# Substitutions in a nanobody against NikO

The starting design is a nanobody that lies across a mostly helical face of the nickel import ATP-binding protein NikO, from the Terrabacteria group. Nothing here is measured: structures and outcomes alike are computational predictions.

Target sequence: MIRHTGKIVFQLADVYFSYPLEKPVLQKVNLSIFKGERVAILGVNGSGKSTLLKMLAGLLYPERGSFFAFDTAVTEKSFSDDSFSKSYHRRIGFIFQDADVQLFCSTVEEEIAFGPLQLSLPEDQVRQRINDVIDMLEIEYLRNKTPFKLSGGEKKKVAFASILVMNPEVLILDEPTNGLDPRTQRWLVELLVNLNKAGKTLITSTHNLELVQEISDRAILLDNHEIVADSTTIEILEDIELLKRVNLVDDYYHRHAGSKHTHYHTHNY

Starting nanobody: QVQLQESGGGLVQPGGSLRLSCAASGSARRLRYMGWYRQPPGKQREWVATIIGGLGEMYADSVKGRFAISRDNAKNTVYLQMNDLKPEDTAVYYCNALRGREESWGQGTQVTVSS

Backbone model:
């Protein structure tokens, strides 16, 4: 049993969701996420992970059941109110799996400036925020470059800069390590650990079990559109039979001989 | 090798104010995360506030609206202005700094809120 001492940030009760003319993607989802938590959303591709994240980000709404965030009911009607919508989206930073859908400006500097300019801040304050986040993430060498010319790792850093410059309370990350080289993965893990220590709530979807312990304390396991487990990350990773049943590890599980390390592999059958 | 020195603790009545300071010295360059934790009597250390260079401030719910964290980058000094103090704010307050994977702590300063 996980004990929580912070405020509830997100609460889903008996939630169902399907896209038009498609089979259900979420069924009977019950989930509460608390301020300051590091939560991993686990499952194979097609299990509903990205849909759940989009719902938490206010991009999709329950077909049935209820959704509360920041002590307020979240519905399609709620988001028709411009003030509510702006406030909600400012508090949440969403990092998409594919950075190309998130990066659209002519230069990196413009990409980072986009969000702060929507806040009607004085131009000198916007410039200072941009300079500070560029320095923090050590991406000065990218400032004047065009996003489409960047490597996958560089695009990821710019996407983080454009989100973090807004100082969101919650970060929602969709497969954030996918396609990254090991050096960039270490950079990302270190950033997320520090952001959480600084008080941010982190919700990360992944099927990469090797890094999940470093970026989460609690794991939610999705299978067949339902939550089938919700416990500490360590307990989930130690339940090898459950991980096999939901296809997050294959029938033969790789371990380094005599090693204190365990490697997890995800395969399609 | 970052060294952190807290100051400004003391005894104060409920409703009063204190301002804590934390000066960073030694190899203090590029301290992007600085903040405060506290350890109430008989309890575990808990997070209070962090200032993140370039990104802004974050506060624990128990202190939001009453405490304000700020930083003088030229001096590598972080401040915690504590207003409307309550008995439950009684604790040893620790300054904290992060640089990559390196975490540094001060020795702490006692804050006591008592009538």

Residues are numbered sequentially along each chain, without an antibody numbering scheme.

At the centre, the binder's Tyr33 (CDR1) and Ile52 (CDR2) rest on the target's Met136 and Ala198, with framework Trp47 and CDR2 Thr50 also against Ala198. CDR3 runs along the target helix bearing Glu190, Asn194 and Lys197. The rest of CDR2 and the adjoining framework reach the target's loops around Lys35, Asn167 and Lys200. Each trial makes one substitution in the incumbent, the best design so far.

## Trial 1: asparagine in place of Tyr33

The binder's Tyr33 lies against the target's Met136, Asn194 and Ala198. Scored against the target, the asparagine variant shows a large loss in predicted affinity. It cannot be placed reliably, and Tyr33 stays. A short polar amide is probably a poor replacement for a broad ring on this largely nonpolar patch.

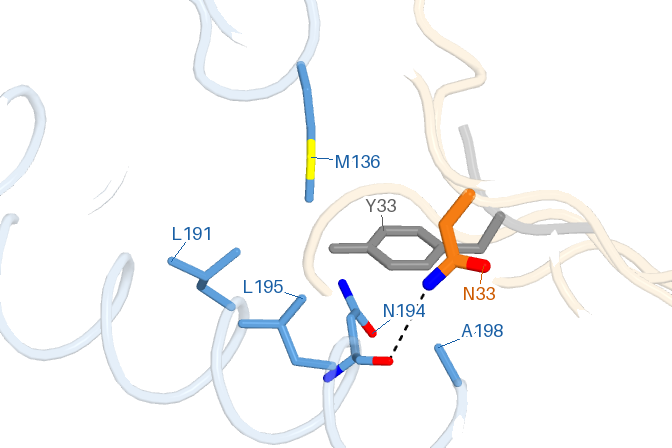
Asparagine (orange, new) in place of Tyr33 (gray, old), with the target's Met136, Asn194, Leu195 and Ala198 in blue. Only one of the repeated predictions is pictured each time, with dashes for its possible hydrogen bonds; the discussion ignores those that don't recur across predictions.

## Trial 2: alanine in place of Arg101

Arg101, in CDR3, forms a salt bridge with the target's Glu190 but sits near the like charge of its Arg186. If alanine is introduced, predicted binding is essentially unchanged, so arginine stays. Alanine only grazes Glu190. Elsewhere, the binder's Gly54 gains a backbone hydrogen bond to the target's Asp132, and its Leu55 leaves Met136. The attraction and repulsion at position 101 may roughly cancel.

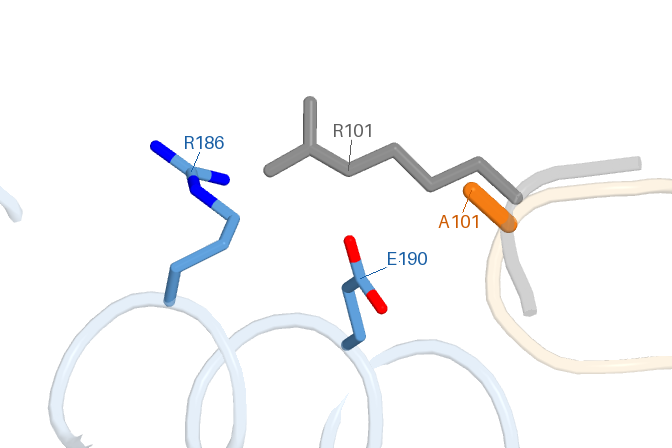
Alanine in place of Arg101, with the target's Arg186 and Glu190.

## Trial 3: glutamate in place of Leu98

Leu98, also in CDR3, leans on the target's Asn194 and Lys197. The model suggests that glutamate leaves affinity far lower than before. No dependable pose emerges, and leucine is kept. Although a nearby lysine might seem to invite an acid, leucine probably contributes nonpolar contact along that lysine's hydrocarbon stem.

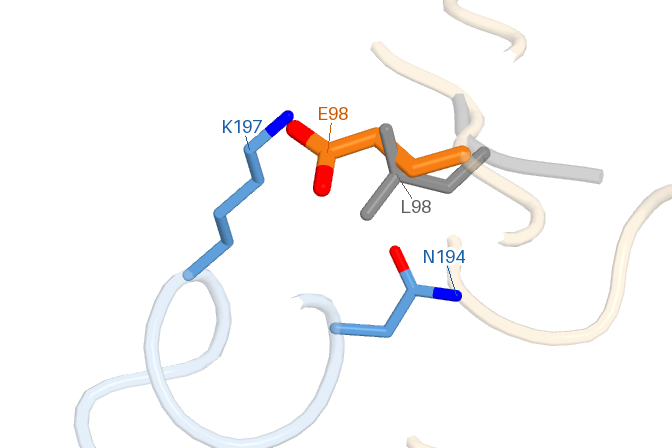
Glutamate in place of Leu98, with the target's Asn194 and Lys197.

## Trial 4: asparagine in place of Glu57

Glu57, in CDR2, hydrogen-bonds through its backbone to the target's Asn167. With asparagine here, the computed outcome is no real change, and Glu57 stays. Contact with Asn167 becomes marginal, while the binder's Gly54 bonds to the target's Asp132 and its Arg101 pairs with Glu214. The glutamate side chain seems to contribute little.

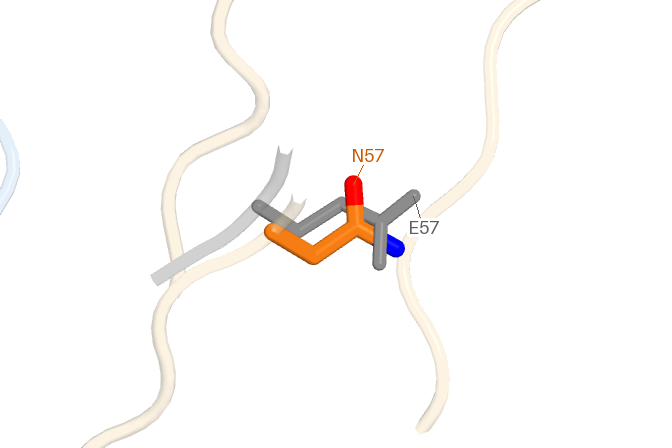
Asparagine in place of Glu57, with no target residue near enough to draw.

## Trial 5: valine in place of Ile52

The binder's Ile52 sits against the target's Met136 and Ala198. Valine, placed in the incumbent, shifts predicted binding sharply for the worse. The pose becomes uncertain, and isoleucine remains. Valine is just one carbon smaller, which suggests that this central contact needs the full reach of isoleucine.

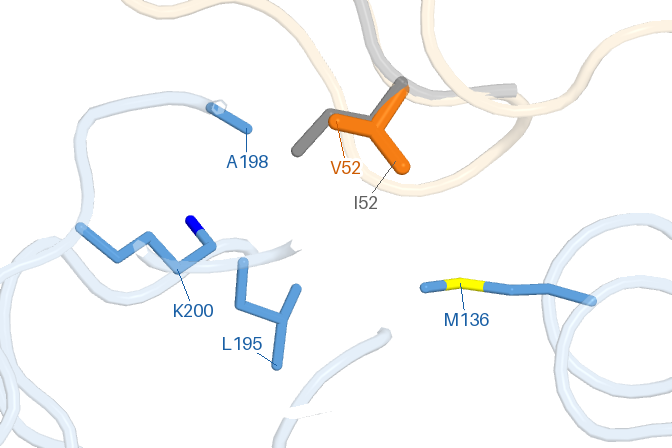
Valine in place of Ile52, with the target's Met136, Leu195, Ala198 and Lys200.

## Trial 6: phenylalanine in place of Gly100

Gly100, in CDR3, makes a backbone hydrogen bond to the target's Asn194. Judged against the incumbent, the phenylalanine variant's modelled hold is much looser. It has no trustworthy pose and is dropped. The ring may crowd the helix, or the loop may need a backbone conformation that glycine allows.

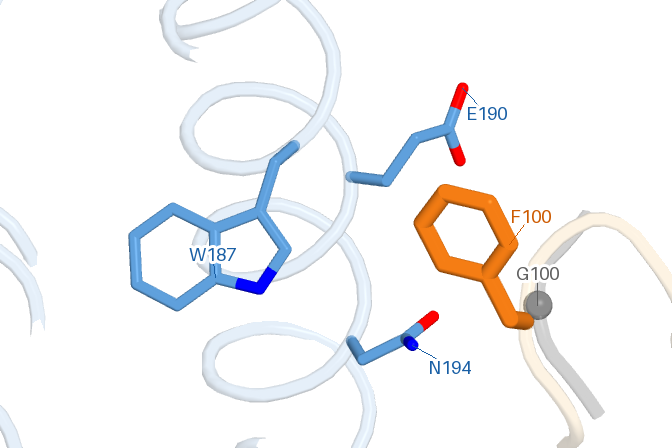
Phenylalanine in place of Gly100, with the target's Trp187, Glu190 and Asn194.

## Trial 7: tyrosine in place of Met58

Met58, in CDR2, lies along the target's Lys200. The tyrosine variant shows a large loss in computed affinity. Its placement is unreliable, so methionine stays. A flexible chain can plausibly follow the target's loops here in a way that a rigid ring cannot.

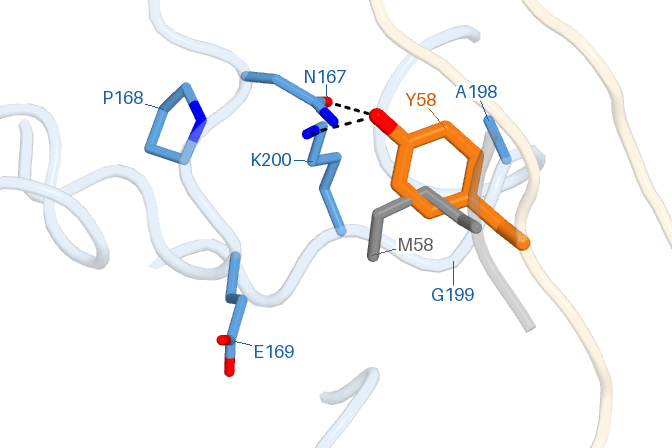
Tyrosine in place of Met58, with the target's Asn167, Glu169, Gly199 and Lys200.

## Trial 8: aspartate in place of Tyr33

The binder's Tyr33 still covers the target's Met136, Asn194 and Ala198. If aspartate is introduced, the predicted verdict is severe impairment. No convincing complex forms, and tyrosine is retained. Like asparagine, aspartate gives up the ring, and it would probably also bury an unpaired charge.

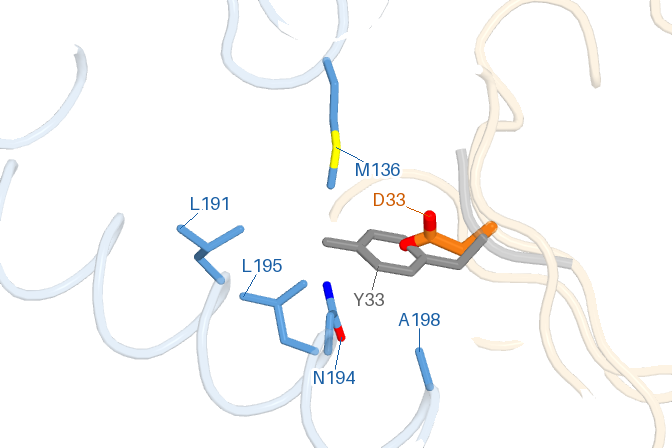
Aspartate in place of Tyr33, laid onto the earlier design's pose, with the target's Met136, Asn194, Leu195 and Ala198.

## Trial 9: serine in place of Gly56

Gly56, in CDR2, only brushes the target's Asn167. The model suggests that serine leaves affinity far lower. The variant finds no settled pose, and glycine stays. So slight a contact does not explain this; the shape of the loop may depend on glycine.

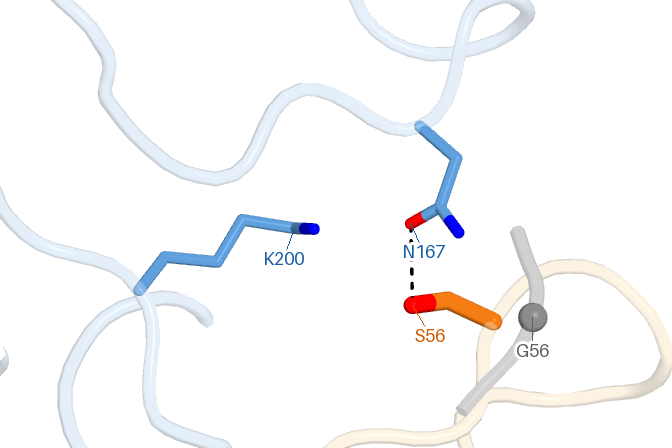
Serine in place of Gly56, with the target's Asn167 and Lys200.

## Trial 10: aspartate in place of Tyr59

The binder's Tyr59 meets the target's Lys35 through a backbone hydrogen bond. With aspartate here, the predicted outcome for binding is about the same, and tyrosine is kept. The bond survives, the binder's Met58 picks up the target's Glu169, and Arg101 loses its salt bridge to Glu190. Position 59 probably tolerates the substitution because its main chain makes the contact.

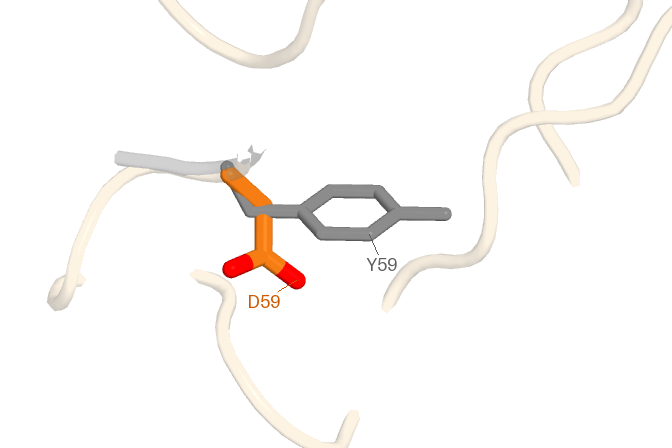
Aspartate in place of Tyr59, with no target residue near enough to draw.

## Trial 11: glutamine in place of Leu98

The binder's Leu98 still rests on the target's Asn194 and Lys197. Glutamine, placed in the incumbent, shifts computed binding very unfavorably. No reliable pose results, and leucine stays. Since the neutral amide fares like glutamate, charge alone is unlikely to be the problem; both lack leucine's branched, nonpolar tip.

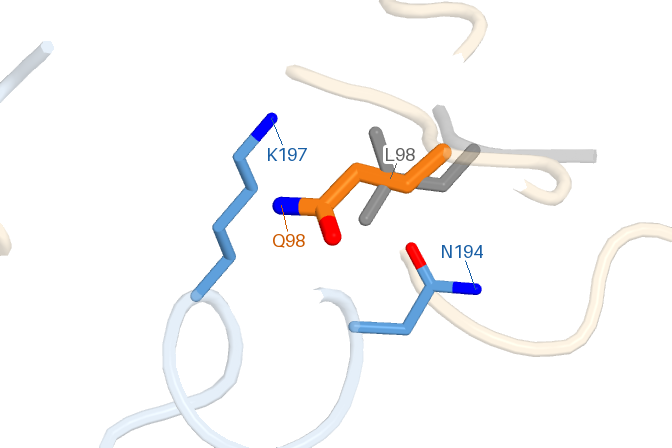
Glutamine in place of Leu98, with the target's Asn194 and Lys197.

## Trial 12: phenylalanine in place of Tyr33

This substitution removes the hydroxyl from the binder's ring over the target's Met136, Asn194 and Ala198. Judged against the incumbent, the variant's predicted hold is firmer, and it becomes the new incumbent. Phe33 keeps Asn194 and Ala198 and reaches Leu195, while both it and the binder's Ile52 lose touch with Met136. The bare ring probably settles more comfortably toward the leucine, with no hydroxyl to strip of water.

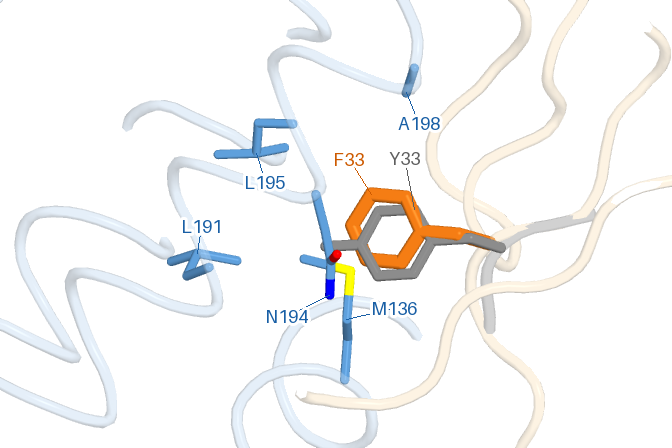
Phenylalanine in place of Tyr33, with the target's Met136, Leu191, Asn194, Leu195 and Ala198.

## Trial 13: proline in place of Phe33

The binder's Phe33 now contacts the target's Asn194, Leu195 and Ala198. The proline variant shows a large loss in predicted affinity. It cannot be positioned with confidence, so Phe33 stays. Proline is nonpolar but short, and it constrains the backbone. Taken together, the variants here suggest a need for a large aromatic surface.

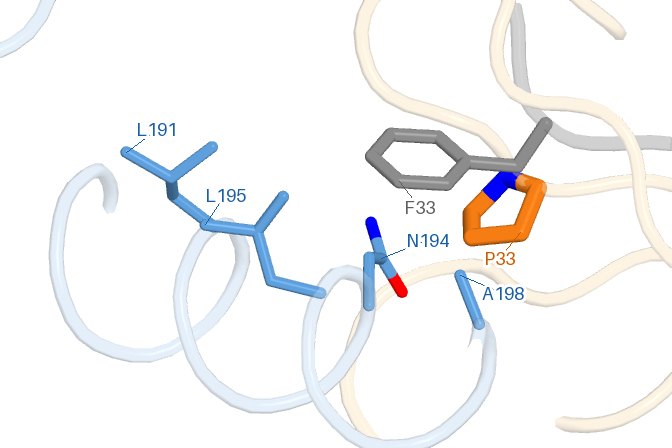
Proline in place of Phe33, with the target's Leu191, Asn194, Leu195 and Ala198.

## Trial 14: serine in place of Leu55

In the incumbent, Leu55 of CDR2 touches the target's Val133 and Met136. If serine is introduced, the computed verdict is improvement, and the substitution is carried forward. Ser55 hydrogen-bonds to the target's Asp132. The binder's Ile52 regains Met136, and its Arg29 forms a salt bridge with the target's Glu138. A small polar residue may suit this acidic rim and let the neighboring loops seat more closely.

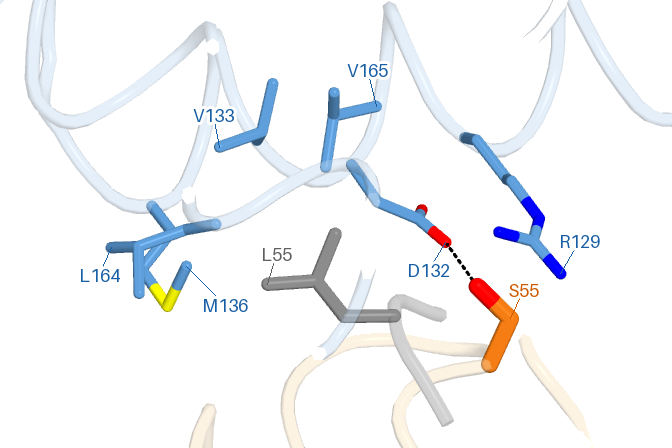
Serine in place of Leu55, with the target's Asp132, Val133, Met136 and Leu164.

## Trial 15: histidine in place of Arg32

Arg32, in CDR1, now forms salt bridges with the target's Asp135 and Glu138, hydrogen-bonds to the Asp135 backbone and touches Met136. The model suggests that histidine leaves affinity higher than before, making this the incumbent. His32 hydrogen-bonds to Asp135 and lies against both it and Met136. The binder's Phe33 recovers Met136, although Ser55 loses its bond to Asp132. A compact ring that fits closely may be worth more than exposed salt bridges.

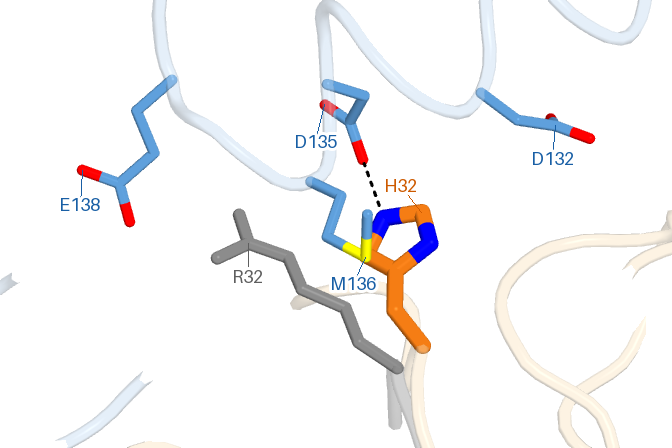
Histidine in place of Arg32, with the target's Asp132, Asp135, Met136 and Glu138.

## Trial 16: lysine in place of Arg101

The binder's Arg101 now touches the target's Glu190 without a salt bridge, and remains near Arg186. With lysine here, predicted binding is effectively unchanged, and arginine stays. Lysine has the same contact and the same like-charged neighbor. As with alanine, the side chain at this edge appears to matter little.

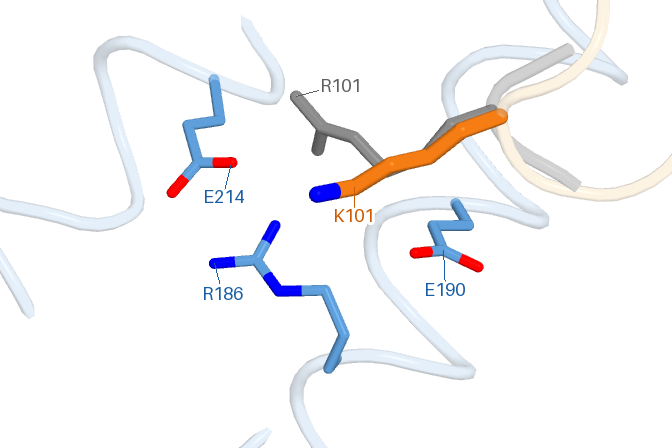
Lysine in place of Arg101, with the target's Arg186, Glu190 and Glu214.

## The resulting design

The best design overall carries histidine in place of Arg32, phenylalanine in place of Tyr33 and serine in place of Leu55. It is predicted to bind far better than the starting nanobody, with a confidently modelled interface.

Final nanobody: QVQLQESGGGLVQPGGSLRLSCAASGSARRLHFMGWYRQPPGKQREWVATIIGGSGEMYADSVKGRFAISRDNAKNTVYLQMNDLKPEDTAVYYCNALRGREESWGQGTQVTVSS

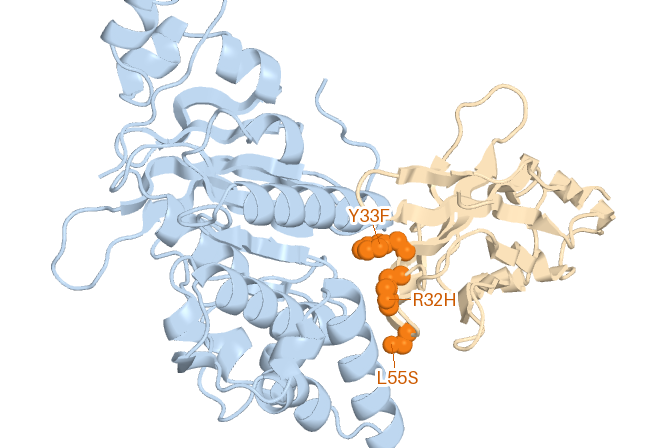
The whole final complex, with the target pale blue, the binder pale orange and the side chains that differ from the start as orange spheres.

## What this target wants from a binder

The predictions favor close nonpolar cover of the target's Met136, Leu195 and Ala198. In the binder, that means an aromatic ring at 33, preferably phenylalanine, and isoleucine at 52. They also favor leucine at 98 against the target's Asn194 and Lys197, and methionine at 58 along its Lys200.

On the acidic rim, they favor histidine at 32 and serine at 55, although the serine's advantage may lie more in its small size than in a hydrogen bond that does not persist. The binder's Arg29, Arg30, Asp61 and Glu103 pair with the target's Glu138, Asp132, Lys35 and Lys197 respectively, but their contributions are untested. Positions 57, 59 and 101 tolerate the substitutions tried.

The predictions argue against short polar residues or proline at 33, a shorter chain at 52, polar residues at 98, tyrosine at 58, and replacing the loop glycines at 56 and 100.